# Designing a nanobody against an archaeal DUF504 protein

The target, a DUF504 domain-containing protein from Archaea: MKNNEVEHVKSILKTDRTIDEIIKQIKWDPRLDERNFTVVYVDAMSPKGESEIRVSAIDKCSFKFMYVGDLMIPCRLVKEIKFKGKTVFRRKVS

The starting nanobody (VHH): EVQLVESGGGLVQAGGSLRLFCAASGFSVGDYFMAWLRQAPGKRREWVALIMTDGDTDYADSVKDRFTISRDNAKNTVSLQMNSLKPEDTAIYFCARIQLFRISLWGQGTQVTVSS

This is the structural model for those sequences.
């Protein structure tokens, strides 16, 4: 049922791009609503070792950093991007 | 006691230039990532420029190629050269120290007003 929506999002996202370009697409592409996306990143300060933020909470994104209020999160720490709780991008293991 | 004090703000015509200065005391600016942020009335505070401990930099897209962040370890200052100023650059500009990827110290800010 909802898998068609996730597959549609996957077909729109250009996941062969850098993290900042994927996030920017989510924010500007009218077919995508940034409120429905989250980013999971490595966070040593979290008890679980990772944290999750909504793409709508990211104020600006550069090649190196996501800027979220007073926080600057390195883009290299991003593990996955989710659409409505389901993974649509996962960093490849190298 | 640790402190950041900004200066150099003022009124400038569109297309003009200003240089902001941030004097640090109680710590060395070379030991931390340092940043400039700005806040216009009614808007959220936004990151403008970042300088890392190795000297590498990062800029907001809206100021890239117009603004330059730099550091002077001998004077213990960070500066922001702002060229080709636009009315949209009107804001209070804050110097900030970064620890563990988070702002750990703010200055009081300096007003920049760009008239059209």
């Amino acid at each position: 049922m909802k898998n068609n929506e996730v597959e549609h999002v996957k077909s729109i996202l250009k996941t062969d791009r850098t993290i900042d370009e994927i996030i920017k697409q989510i924010k500007w592409d009218p077919r995508l609503d940034e409120r429905n996306f989250t980013v999971v990143y490595v966070d040593a300060m979290s008890p679980k070792g990772e944290s999750e933020i909504r793409v709508s909470a990211i104020d600006k994104c550069s090649f190196k950093f996501m800027y979220v209020g007073d926080l600057m999160i390195p883009c290299r720490l991003v593990k996955e991007i989710k659409f409505k709780g389901k993974t649509v991008f996962r960093r490849k293991v190298s | 006691e640790v402190q950041l004090v900004e200066s150099g703000g003022g009124l400038v015509q569109a297309g003009g230039s200003l240089r902001l200065f941030c004097a640090a005391s109680g710590f060395s600016v070379g030991d931390y990532f340092m940043a400039w942020l700005r806040q216009a009335p009614g808007k959220r505070r936004e990151w403008v420029a970042l300088i890392m401990t190795d000297g590498d930099t990062d800029y907001a897209d809206s100021v890239k190629d117009r603004f330059t962040i730099s550091r002077d370890n001998a004077k213990n200052t960070v500066s922001l050269q702002m060229n080709s100023l636009k009315p949209e650059d009107t804001a209070i500009y804050f110097c900030a120290r970064i620890q563990l990827f988070r702002i750990s110290l703010w200055g009081q800010g300096t007003q920049v007003t760009v008239s059209s």

## The binding site

The site lies mainly on the target's strands and loops. Target residues F65, Y67, M72 and P74 offer a largely nonpolar surface, accompanied by the charged D59, K60, K64 and D70. The binder's CDR3 pairs backbone to backbone with target D70 and M72, while CDR2 lies against target S62, K64, F65 and Y67. The framework also takes part: binder W47 rests on target Y67, D70 and M72, and binder R44 and E46 form salt bridges with target D59 and K60.

Numbering is sequential along each chain and follows no antibody scheme. All structures and outcomes here come from computational prediction, not from measurement. Each candidate is built on the best design so far, the current lead, and compared with it.

## Contacts of CDR3

When you put I103Y into the binder, predicted affinity falls sharply. Binder I103 lies against target D70 and shares a backbone hydrogen bond with it. With tyrosine there, the complex cannot be modelled reliably. The large ring may not fit where the two backbones approach so closely.

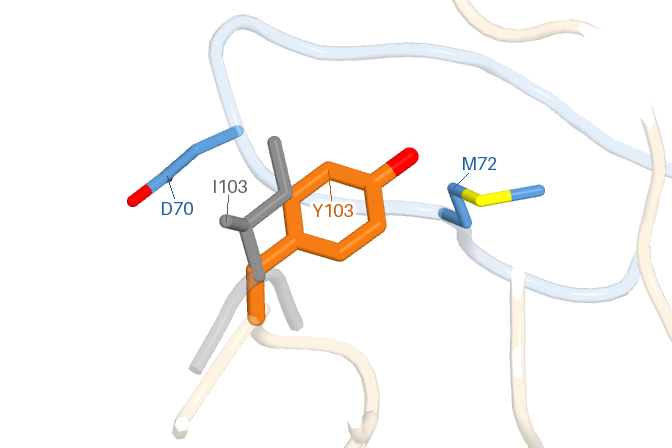
I103Y near target D70 and M72, with the old side chain gray, the new one orange and target residues blue. Each close-up shows one of several predicted models, with close polar atoms joined by dashes; only those that persist from model to model count as bonds in the text.

The next candidate carries D58L/F101I/R102V/I103Y, and the predicted outcome is a steep decline. In the current lead, binder D58 hydrogen-bonds to target S62 and Y67, F101 covers target F65, M72 and P74, and R102 touches target L71. No dependable binding arrangement emerges. Since I103Y is damaging by itself, this says little about the other replacements.

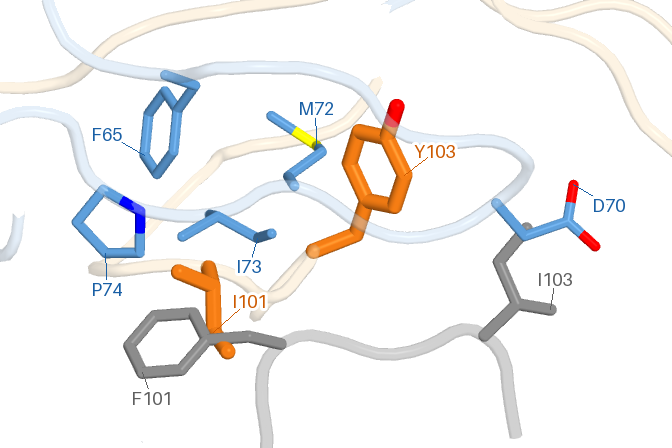
F101I and I103Y with target F65, D70, M72, I73 and P74.

With I98M, the design is probably a worse binder. Methionine touches target M72 as isoleucine does, but its surroundings change. Binder F101 gives up target F65 and M72 packing and picks up L77, and binder T57 loses its backbone hydrogen bond to target K64. The longer side chain may be pushing CDR3 out of position.

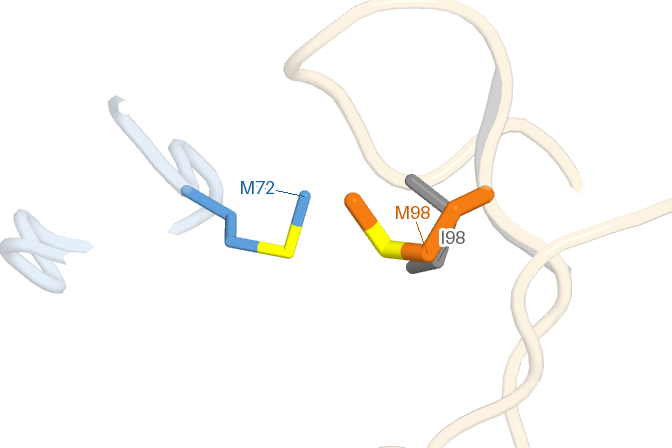
I98M beside target M72.

I103V in the binder is likely on par with the current lead. Valine preserves both the backbone hydrogen bond and the packing with target D70, and binder R102 gains a salt bridge to that aspartate without a net benefit. A compact, branched side chain seems sufficient here. The starting design remains the current lead.

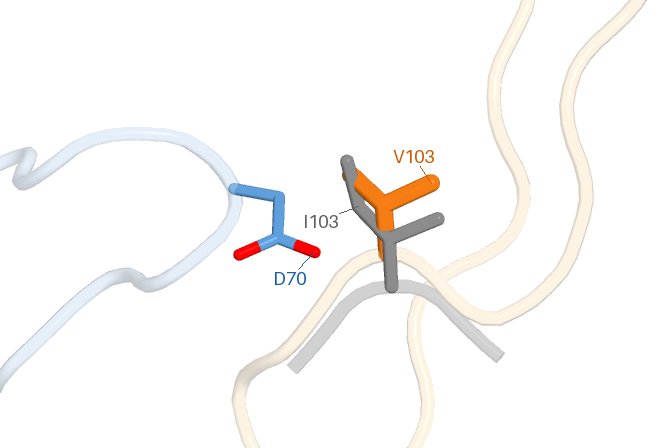
I103V beside target D70.

## CDR2 and the target's strands

When D58T enters the binder, computed affinity drops greatly. Aspartate's carboxylate can accept hydrogen bonds from the hydroxyls of target S62 and Y67. Threonine is polar too, but it is uncharged and has less reach, and the model no longer settles on a binding mode. Polarity alone apparently cannot substitute for this acid.

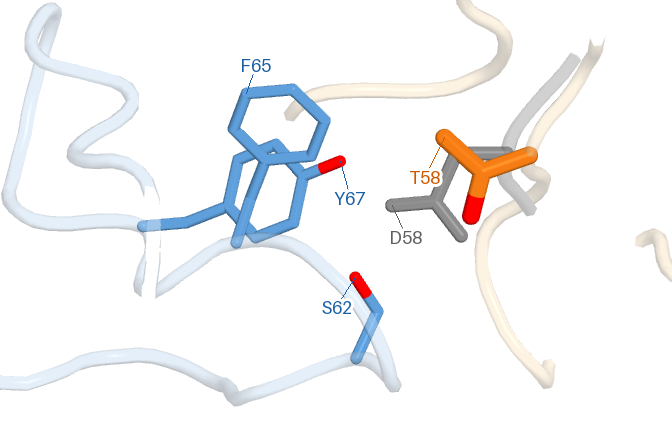
D58T with target S62, F65 and Y67.

The binder next receives F33P/D56Y/D58E/I103K, for a large predicted decline. These replacements remove the ring of binder F33 from target M72 and the charge of D56 from target K64, while lengthening the side chains at 58 and 103. The resulting complex is too uncertain to interpret, and no single replacement can be blamed.

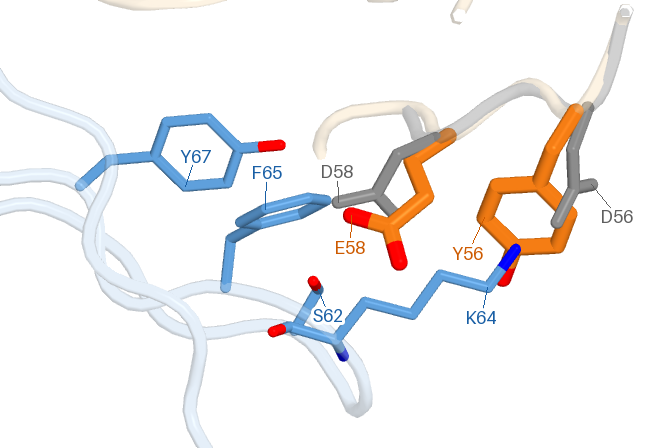
D58E and D56Y, laid onto the earlier design's pose, with target S62, K64, F65 and Y67.

L50V probably makes a better binder. Leucine contacts target F65 and M72, whereas valine contacts Y67 and M72. The shorter side chain stays nonpolar and may let the two surfaces settle together more comfortably; binder D58 now also rests against target K64 and F65. This candidate becomes the current lead.

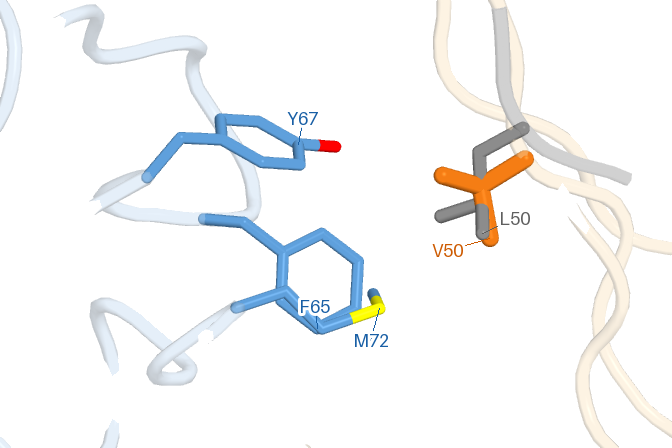
L50V among target F65, Y67 and M72.

D56Q/D58E/F101Y/I103F is likely a far poorer binder than the current lead, and it yields no trustworthy complex. Glutamine cannot make the salt bridge to target K64, glutamate extends the acid that meets target S62 and Y67, and phenylalanine places a ring near target D70. That ring recalls I103Y, although these effects cannot be separated from each other or from F101Y.

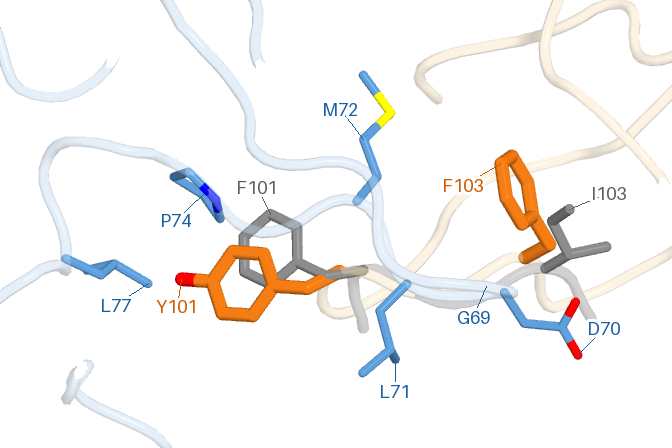
F101Y and I103F with target D70, L71, M72 and P74.

## Around target M72

When you introduce T57Y/I98V/F101Y, predicted affinity rises. Binder Y57 keeps the hydrogen bond to target K64, which uses the binder's backbone, and the smaller V98 still touches target M72. Y101 retains the backbone pairing with M72 and the packing on target P74, and adds a hydrogen bond to target R76. That bond is a plausible contributor, but the gain belongs to the group, and the whole group is carried forward.

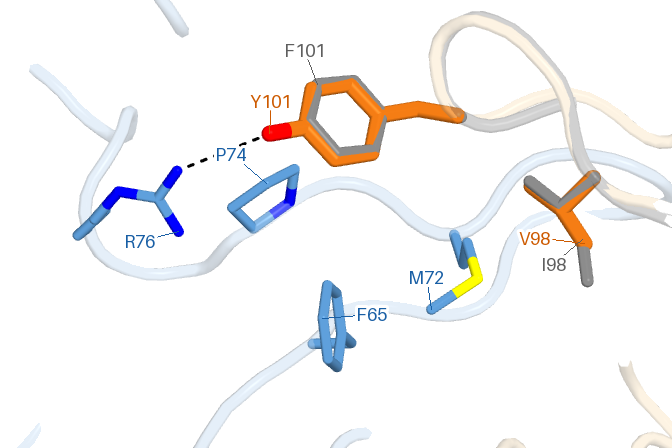
F101Y and I98V with target F65, M72, P74 and R76.

The following change is V29F/F33V/M52L/Y101M, and the computed outcome is an improvement. Binder V33 still meets target M72, and L52 still meets target F65. M101 gives up the bond to target R76 but lies along both I73 and P74, with its backbone pairing intact. Binder R102 also comes to rest on target D70.

Position 29 has no lasting contact with the target before or after. A closer nonpolar fit may explain the gain, although no replacement is isolated. This candidate is now the current lead.

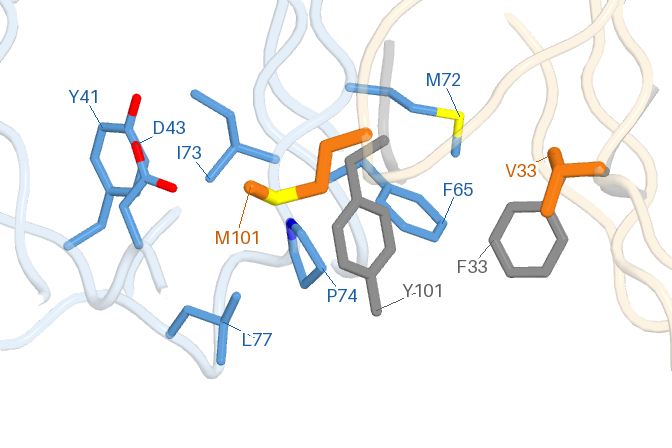
Y101M and F33V with target F65, M72, I73 and P74 among the residues drawn.

## Around target K64, F65 and D70

With L52H, the design is probably a much worse binder. Histidine still touches target F65, but binder V98 loses its contact with target M72. So small a change in contacts does not fully explain so large a loss. A rigid, polar ring may be poorly suited to this nonpolar surface.

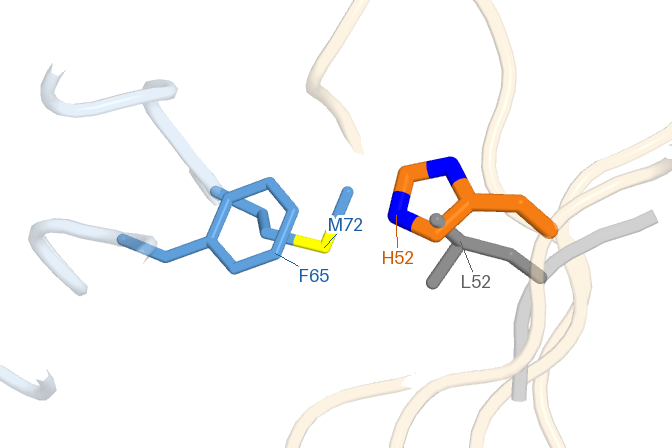
L52H with target F65 and M72.

V33N/Y57I/D58E/V98F in the binder is likely far inferior to the current lead. It puts a polar amide and a bulky ring at positions that contact target M72, alters 57, and again lengthens the acid at 58. No binding geometry is predicted with confidence, so the cause remains open.

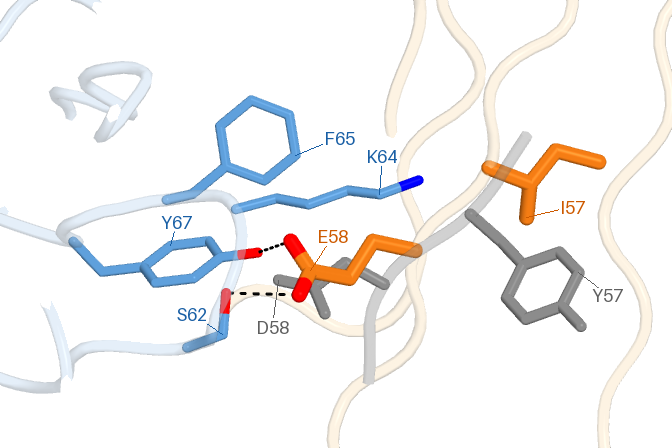
D58E and Y57I with target S62, K64, F65 and Y67.

When you put D56Y into the binder, modelled affinity falls. Tyrosine trades the salt bridge with target K64 for packing against K64 and F65. Binder Y57 loses its backbone bond to K64, and D58 leaves F65 and forms a salt bridge with target K60, which binder E46 no longer holds. The added ring seems a poor exchange for the original charge pairing.

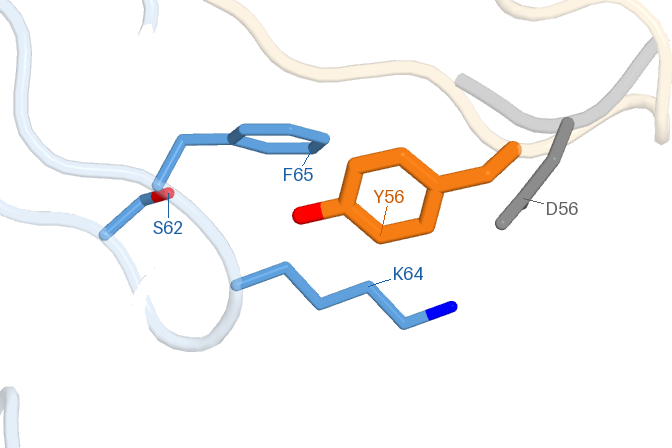
D56Y with target S62, K64 and F65.

Another candidate combines L52V/Y57Q/D58H/M101V, and predicted binding declines severely. Binder V52 and Q57 have no persistent target contacts. H58 leans on target K64 and F65 but lacks the hydrogen bonds to S62 and Y67, while V101 keeps its backbone pairing and target I73 but misses P74. Binder E46, V98 and R102 lose contacts too, so the damage spreads across the interface and cannot be assigned to one replacement.

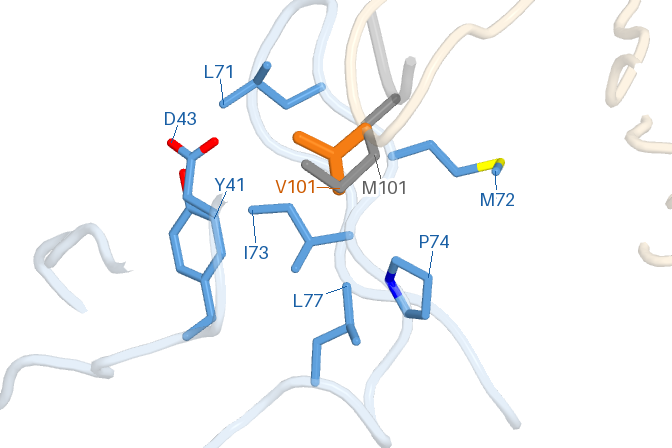
M101V with target L71, M72, I73 and P74 among the residues drawn.

L52S probably gives a worse binder. The small, polar serine no longer holds contact with target F65, and binder V50 regaining target Y67 does not compensate. The penalty is milder than with histidine, suggesting that a gap here costs less than an ill-fitting polar ring.

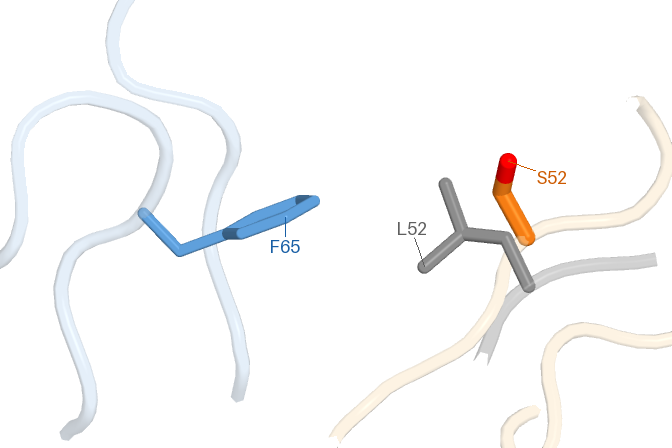
L52S beside target F65.

D58G/L100F/I103G is likely a far poorer binder than the current lead. The glycines strip away the side chains that meet target S62, Y67 and D70, and may loosen the backbone. Binder L100 only grazes target M45, and without a reliable model of the complex the effect of phenylalanine there is unknown.

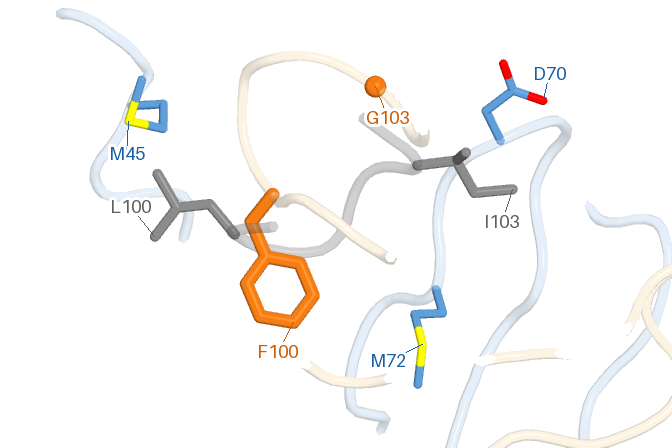
L100F and I103G, laid onto the earlier design's pose, with target M45, D70 and M72.

## What the target wants from a binder

The best design overall carries V29F/F33V/L50V/M52L/T57Y/I98V/F101M relative to the start. It is predicted to bind far better, and its interface is modelled with confidence.

Its sequence: EVQLVESGGGLVQAGGSLRLFCAASGFSFGDYVMAWLRQAPGKRREWVAVILTDGDYDYADSVKDRFTISRDNAKNTVSLQMNSLKPEDTAIYFCARVQLMRISLWGQGTQVTVSS

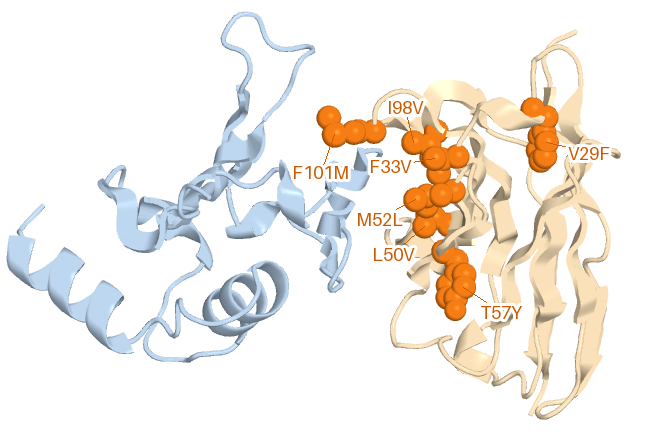
The final complex, with the target pale blue, the binder pale orange and side chains that differ from the start as orange spheres.

The predictions favor modest nonpolar side chains around target M72: valine at binder 50 and, on evidence from combined replacements, at 33 and 98. Methionine at 98 is disfavored. Target F65 is served by leucine or methionine at binder 52, while histidine and serine there weaken predicted binding.

In CDR3, the models favor keeping the backbone pairing of binder 101 and 103 with target M72 and D70. Position 101 accommodates an aromatic residue or methionine reaching target P74. Position 103 suits isoleucine or valine, and large rings there are best avoided.

Among the polar contacts, the predictions favor aspartate at binder 56 for target K64, and especially at 58 for target S62 and Y67. Every candidate that replaces D58 fares far worse, even with glutamate, though only threonine is tested alone. Binder R44, E46 and W47 are never varied, so their preferences are unknown, but their salt bridges and aromatic packing persist in the final model.